A nanobody against hydroxymyristoyl-ACP dehydratase

A protein surface that mixes hydrocarbon with charge poses a double problem: a partner must cover the nonpolar side chains without stranding the polar groups among them. This site, on hydroxymyristoyl-ACP dehydratase from a gammaproteobacterium, was such a surface, a largely aliphatic helix interrupted by an aspartate and a serine and flanked by strands and loops. The binder was a 116-residue nanobody. All structures and outcomes described here were predicted by a model, and experiments might show otherwise.

Target sequence: MNNLPIELTAPIIVPRDHPSLADHFPSRPVAPGALVLDLMISAYLARFPQKKLVEIVVAKFLQPVAPAVVYTLTVSKGKNGSLVFKLLDANNHLLLTAAMRFEPR

Starting nanobody: EVQLVESGGGLVQAGGSLGLSCSASGLSVSNRTMGWYRQAPGKQREFVARIGILGSTYYADTVKGRFTISRDNAKNTVYLQMNSLKPEDTAVYYCSSSTYLSPTYWGQGTLVTVSS

Structure prediction before any mutation:
Amino acid sequence: MNNLPIELTAPIIVPRDHPSLADHFPSRPVAPGALVLDLMISAYLARFPQKKLVEIVVAKFLQPVAPAVVYTLTVSKGKNGSLVFKLLDANNHLLLTAAMRFEPR
Amino acid sequence: EVQLVESGGGLVQAGGSLGLSCSASGLSVSNRTMGWYRQAPGKQREFVARIGILGSTYYADTVKGRFTISRDNAKNTVYLQMNSLKPEDTAVYYCSSSTYLSPTYWGQGTLVTVSS
Repeated sequence: MNNLPIELTAPIIVPRDHPSLADHFPSRPVAPGALVLDLMISAYLARFPQKKLVEIVVAKFLQPVAPAVVYTLTVSKGKNGSLVFKLLDANNHLLLTAAMRFEPR
Repeated sequence: EVQLVESGGGLVQAGGSLGLSCSASGLSVSNRTMGWYRQAPGKQREFVARIGILGSTYYADTVKGRFTISRDNAKNTVYLQMNSLKPEDTAVYYCSSSTYLSPTYWGQGTLVTVSS
């Protein structure tokens, strides 16, 4: 197990009434991947406002993200100066992982 | 100090168009979810439009297809283009900057009046 330093741990929730949800999956609402990524990036940049996003190297959407459920975001250092973003449910199941590069503004 | 300054409000006839601007200082609009809210006399402030860090846009149902939010990172400015205006759009419009889920900063607002 590699216990790389965690730069950020934060809750992520997509509000149930978010306008983008109604037309995506009306009978079984699932948050759009772009919205989930936006929320994760927003959480990081709120903590580190001196950074700017330069590149999303990879994003893997492993499980659907439901609205009104609280997930855990962790951000840790990855290879070659990138950061690894992981979204986890209450049972530590991985729903989304992404590698992203940020630079000073 | 963070400041959000709205401009572009005024009187417009129903069916007309109006463009609002929100100039930011003390924060970067590229690092924040930016949005527009409005408050009509005697009513609660309501959501109008939001633009995320990745550029995804979201609109209240009452304005979809008529309003467009956009952002110019180089000018540190957010815009709201309002087309096909109705008297029901009459309100004070506020620019907002959100940290994560909730607005943290607000402008002082700009009045839009739509006459019938």

Residues are numbered sequentially along each chain, without an antibody numbering scheme. At the outset, the binder's CDR1 hydrogen-bonded through Thr33 to target Ser42, CDR2 lay against target Asp38 and its neighbors, and CDR3 reached target Ile12, Leu39, Ala43 and Ala46. Each variant was compared with the incumbent, the best design up to that point.

The first variant combined G52Y and S56N in CDR2 with S102G in CDR3, and its predicted binding was stronger than that of the starting design. Gly52 had only grazed target Asp38, whereas Tyr52 packed against His18, Leu35 and Asp38 and hydrogen-bonded to His18. Position 56 still just brushed target Ala34, and position 102 remained without a steady partner. The pose shifted, costing the binder's Thr33 its hydrogen bond and Thr99 its packing. Filling space at position 52 plausibly helped, but no substitution was isolated. All three were carried forward.

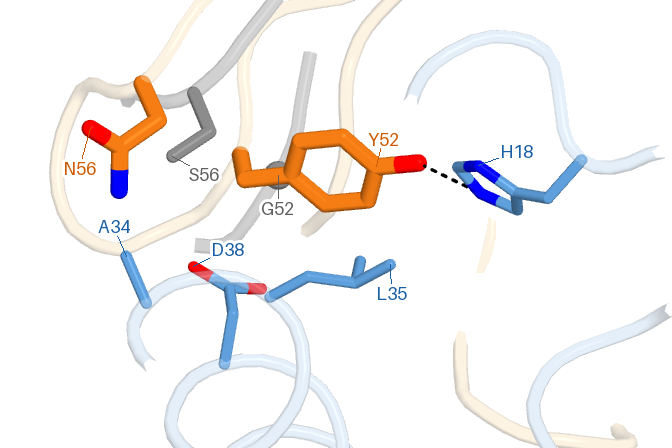
G52Y and S56N near target His18, Ala34, Leu35 and Asp38, with old side chains gray, new ones orange and target residues blue. Here and below, any dashes link polar atoms that lie close in one sampled model; some don't hold up in repeat predictions, and the text doesn't count them.

Introduced into CDR2, R50Y compromised the predicted affinity. The ring packed against target His18 and Pro19, which the arginine had scarcely reached. However, the binder's Tyr52 lost its hold on His18, and Leu54 lost its backbone hydrogen bond to target Asp38. Despite some new contacts elsewhere, the added ring seemed to displace better interactions. Arg50 stayed.

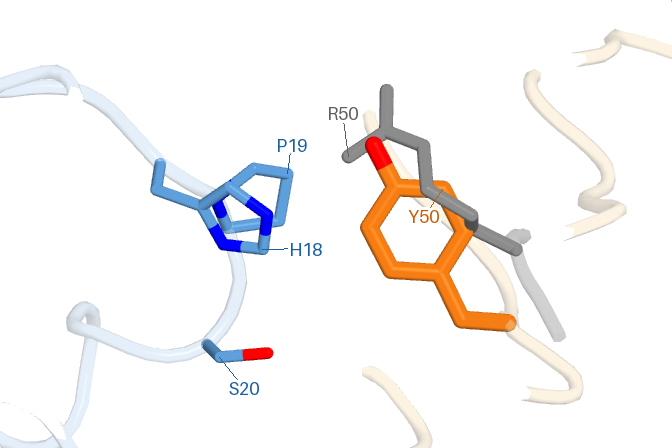
R50Y beside target His18, Pro19 and Ser20.

Against the incumbent, S28A and T33I in CDR1 with L54G in CDR2 likely lost on binding by a wide margin, and no reliable pose emerged. Ser28 had hydrogen-bonded to target Arg105, and Thr33 had skimmed Asp38 and Ser42. Leu54 had packed among target Leu37, Asp38, Ile41 and Ile56, so removing its side chain was a plausible, though unisolated, cause. The set was discarded.

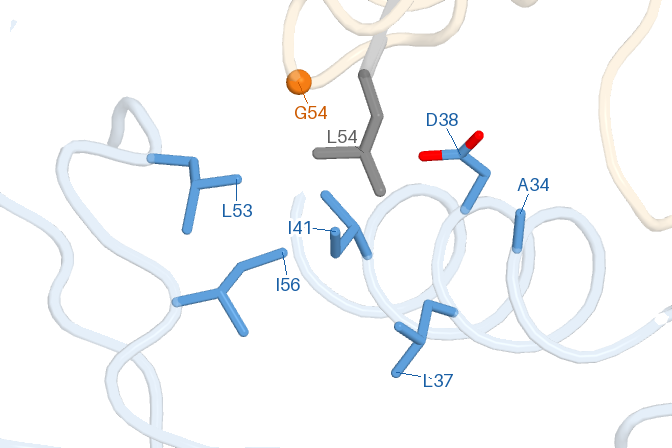
L54G near target Leu37, Asp38, Ile41 and Ile56.

As a result of R32Y in CDR1, predicted affinity toward the target was gained. Neither side chain touched the target steadily, which suggested an indirect effect. The binder's Thr99 regained target Ala46, while Tyr100 exchanged hydrogen bonds to the backbone of target Pro11 and Ile13 for one from its own backbone to Ser42. Tyr32 joined the incumbent.

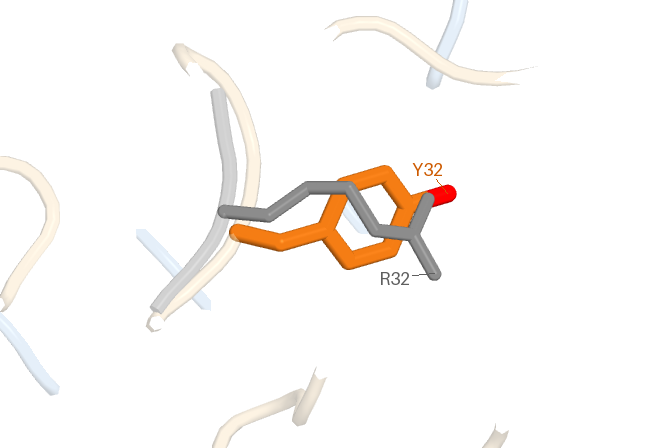
R32Y, with no target residue near enough to be drawn.

With N56G in CDR2, computed affinity decreased sharply. Asn56 had made only glancing contact with target Ala34, too little to explain so large a loss. With glycine there, the binder's Tyr52 lost its hydrogen bond to target His18 and Tyr58 left Ser20, perhaps because the loop had loosened. Asn56 was retained.

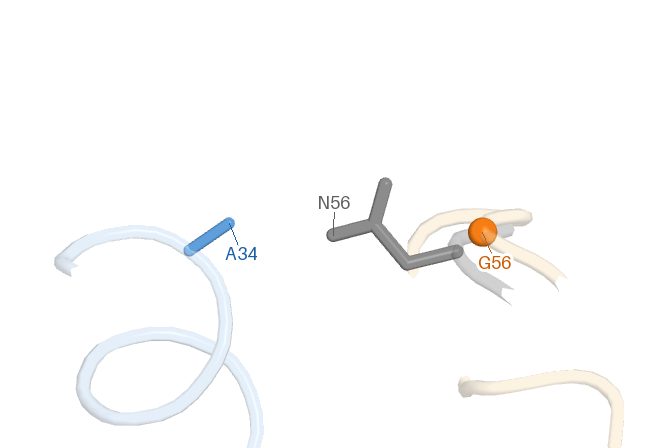
N56G beside target Ala34.

For Y52Q in CDR2, the verdict was likely better binding. Glutamine gave up the ring's packing on target His18 and Leu35, but kept the hydrogen bond to His18 and added one to Asp38, while the binder's Tyr58 settled against His18. A flexible amide, able to donate to a carboxylate, apparently suited this polar spot better than a ring did. Gln52 was adopted.

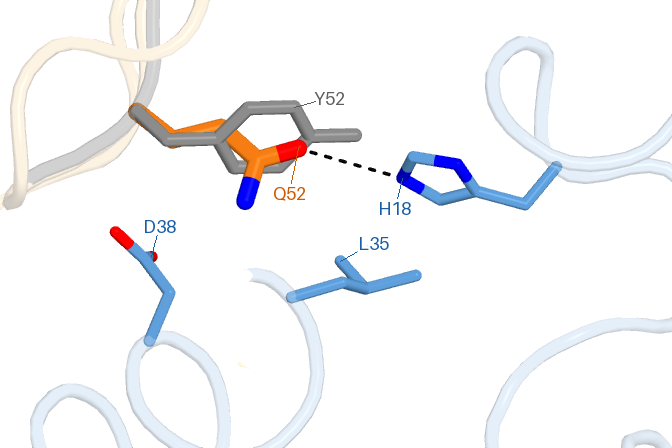
Y52Q among target His18, Leu35 and Asp38.

Q52G, which restored the starting residue, was predicted to bind more weakly than the incumbent. Both side-chain hydrogen bonds vanished, leaving a faint contact with target Asp38, and the binder's Tyr58 slipped off Pro19. This supported a real contribution from the amide, and Gln52 remained.

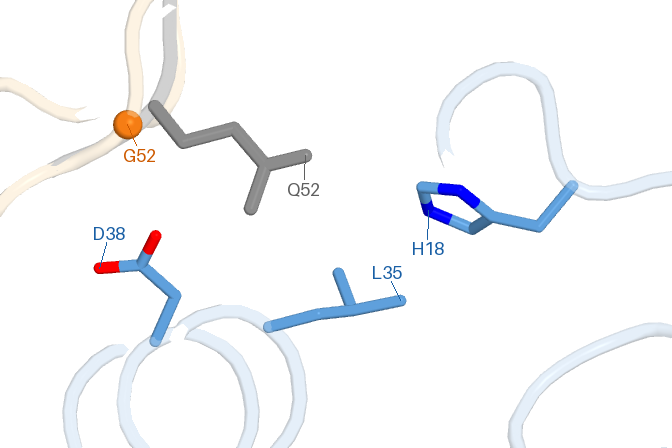
Q52G among target His18, Leu35 and Asp38.

Placed in CDR3, Y100F severely compromised the modelled affinity. Tyr100 had packed on target Ile12, Ser42 and Ala43. Phenylalanine lost Ile12, picked up Ala10, Leu39 and Ala46, and kept the backbone hydrogen bond to Ser42. Farther away, the binder's Ser30 and Asn31 both lost hydrogen bonds to target Arg105. The hydroxyl may have helped seat the binder, although it had no evident hydrogen bond in the incumbent. Tyr100 was kept.

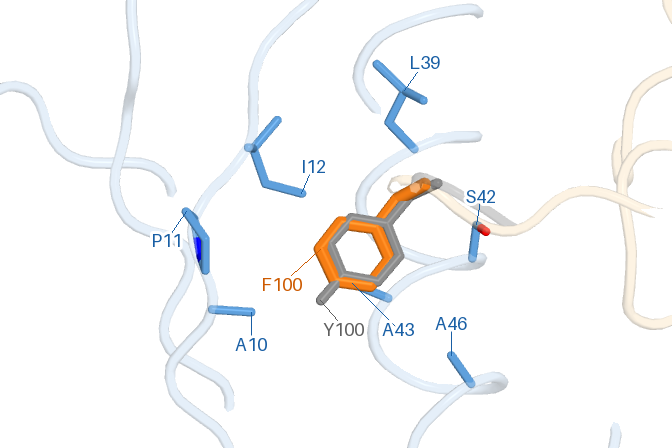
Y100F near target Ala10, Ile12, Leu39, Ser42, Ala43 and Ala46.

Tested alone against the incumbent, T33I in CDR1 likely won on binding. Threonine had just reached target Asp38, and isoleucine lightly touched Leu39 and Ser42 as well. The binder's Tyr100 gained packing on Leu39, although Gln52 lost its bond to His18. A larger nonpolar side chain probably fitted the helix better, and the earlier loss with T33I now appeared to reflect its companions. Ile33 was carried forward.

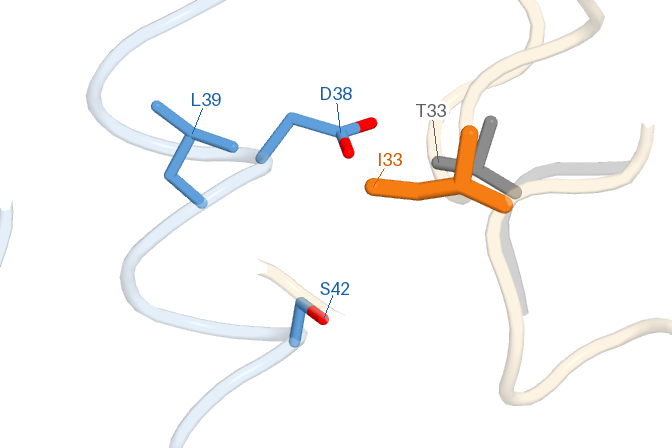
T33I facing target Asp38, Leu39 and Ser42.

As a result of Y58K in CDR2, predicted affinity was lost. Tyr58 had lain across target His18, Pro19 and Ser20, whereas lysine found no steady partner, and the binder's framework residue Phe47 also left Pro19. A flexible, charged chain was presumably a poor replacement for a flat ring against histidine and proline. Tyr58 stayed.

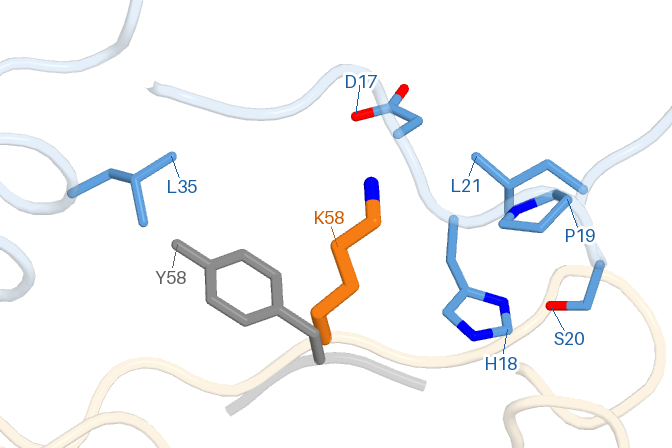
Y58K beside target His18, Pro19 and Ser20.

With N31D, L54F and Y100S, one in each CDR, expected affinity fell steeply, and the complex could not be modelled with confidence. Asn31 had packed on target Leu45 and hydrogen-bonded to Arg105 and the backbone of Pro49 and Lys51. Aspartate lacked its donor group, phenylalanine may have crowded the Leu54 site, and serine removed the ring at position 100. Their effects could not be separated, and none was kept.

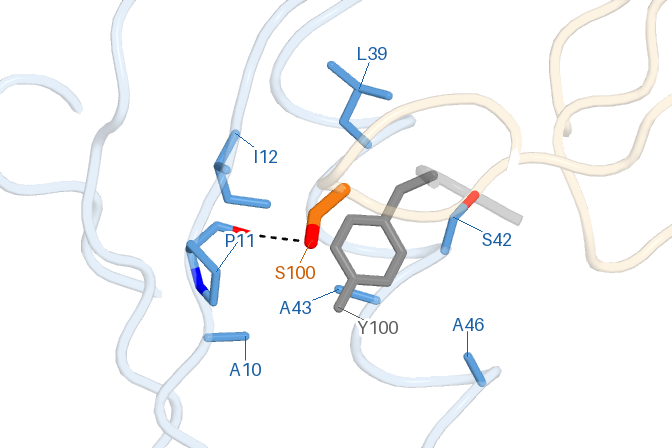
Y100S near target Ala10, Ile12, Leu39, Ser42 and Ala43.

The combination of L54R, Y58L and Y100F likely meant far worse binding, again without a dependable pose. It put a charge where Leu54 had met mostly aliphatic target residues, removed the ring over target Pro19, and repeated a substitution that had been costly alone. The incumbent stood.

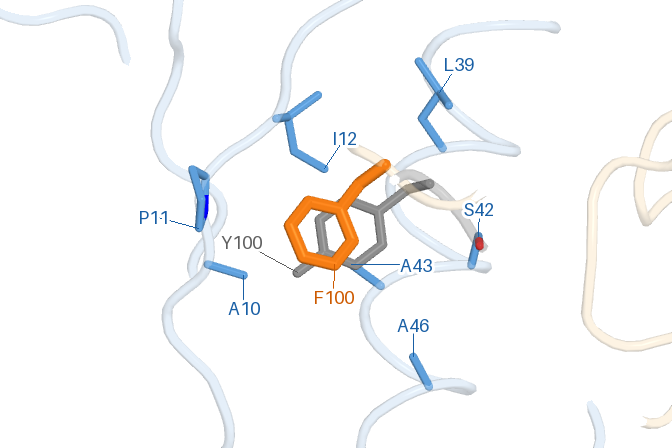
Y100F near target Ala10, Ile12, Leu39, Ser42 and Ala43.

On its own, Y58L gave weaker predicted binding than the incumbent. Leucine preserved packing on target Pro19 and Ser20 but no longer reached His18. Hydrophobicity alone thus seemed insufficient without the breadth of the ring, and Tyr58 was retained.

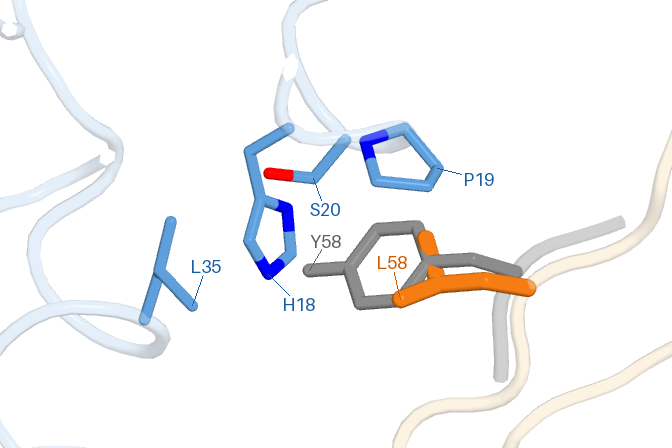
Y58L beside target His18, Pro19 and Ser20.

Introduced into CDR1, S30G left the predicted affinity about the same. Ser30 had hydrogen-bonded to target Arg105, and glycine made no lasting contact. The bond may have been dispensable because the binder's Asn31 also engaged that arginine. With nothing gained, Ser30 stayed.

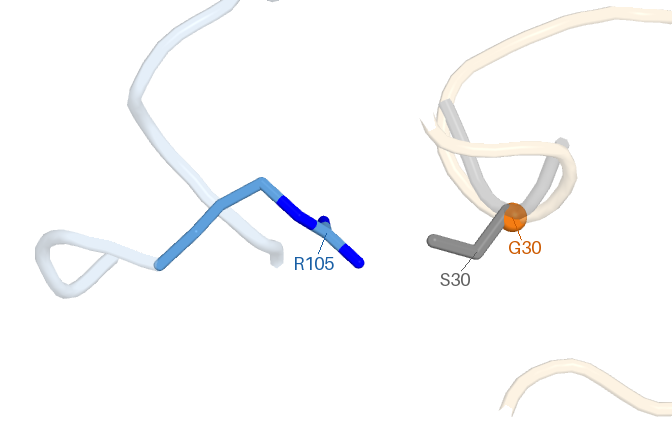
S30G beside target Arg105.

Against the incumbent, Y58R likely lost heavily on binding. Arginine formed a salt bridge with target Asp23 but abandoned the packing on His18, Pro19 and Ser20. The ion pair, which would have had to compete with water, apparently could not repay that loss. The variant was dropped.

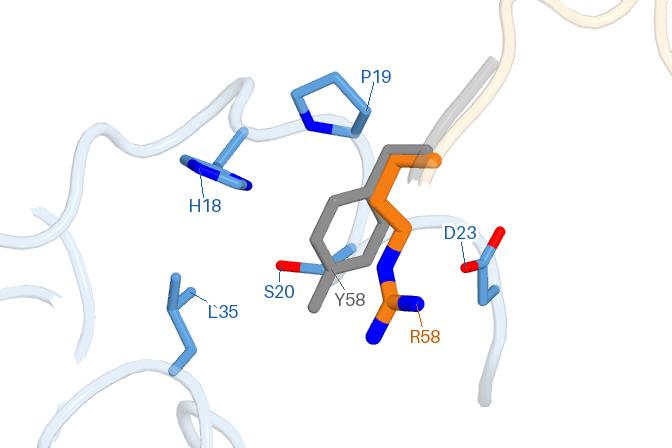
Y58R near target His18, Pro19, Ser20 and Asp23.

As a result of L54V, T99R and Y100N, much predicted affinity was lost, and no credible pose was found. Valine shortened the side chain that had reached target Ile41 and Ile56, arginine brought bulk and charge to where Thr99 had met Ala46, and asparagine replaced the CDR3 ring. Any of these could have contributed, and the incumbent was unchanged.

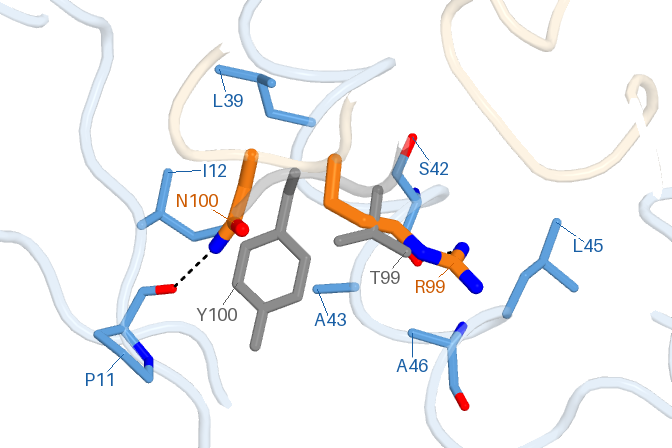
Y100N and T99R near target Ile12, Leu39, Ser42, Ala43 and Ala46.

The best design overall was therefore the incumbent established by T33I. It carried R32Y, T33I, G52Q, S56N and S102G relative to the start, and was predicted to bind far better, with a confidently modelled interface.

Final nanobody: EVQLVESGGGLVQAGGSLGLSCSASGLSVSNYIMGWYRQAPGKQREFVARIQILGNTYYADTVKGRFTISRDNAKNTVYLQMNSLKPEDTAVYYCSSSTYLGPTYWGQGTLVTVSS

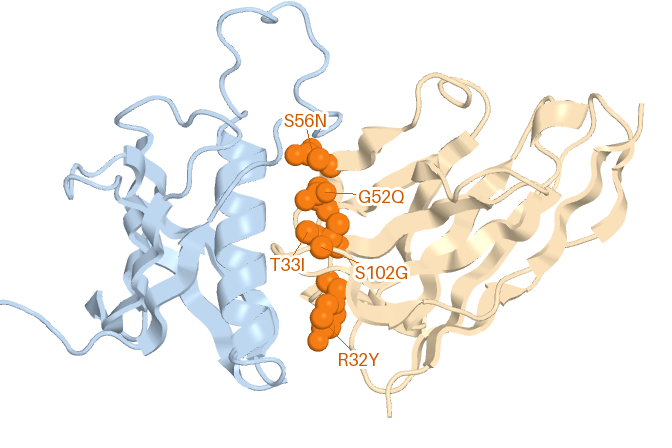
The final complex, with the target pale blue, the binder pale orange and side chains that differ from the start as orange spheres.

The predictions favored a binder that met target Asp38 with hydrogen bonds, from the Gln52 amide and the backbone of Ile53 and Leu54, and covered the nonpolar surface on either side. Leu54 packed on target Leu37, Ile41 and Ile56, and every variant replacing it fared badly, though always alongside other substitutions. Tyrosine was preferred at position 58, over target His18 to Ser20, and at position 100, against target Ile12, Leu39 and Ala43. In CDR1, Asn31 supplied polar contacts to the target's backbone and Arg105, while Ser30 was dispensable. Tyr32, Ile33 and Asn56 were favored despite little or no direct contact. The predictions argued against glycine at 52 or 56, tyrosine at 50, a positive charge or leucine at 58, and removal of the Tyr100 hydroxyl.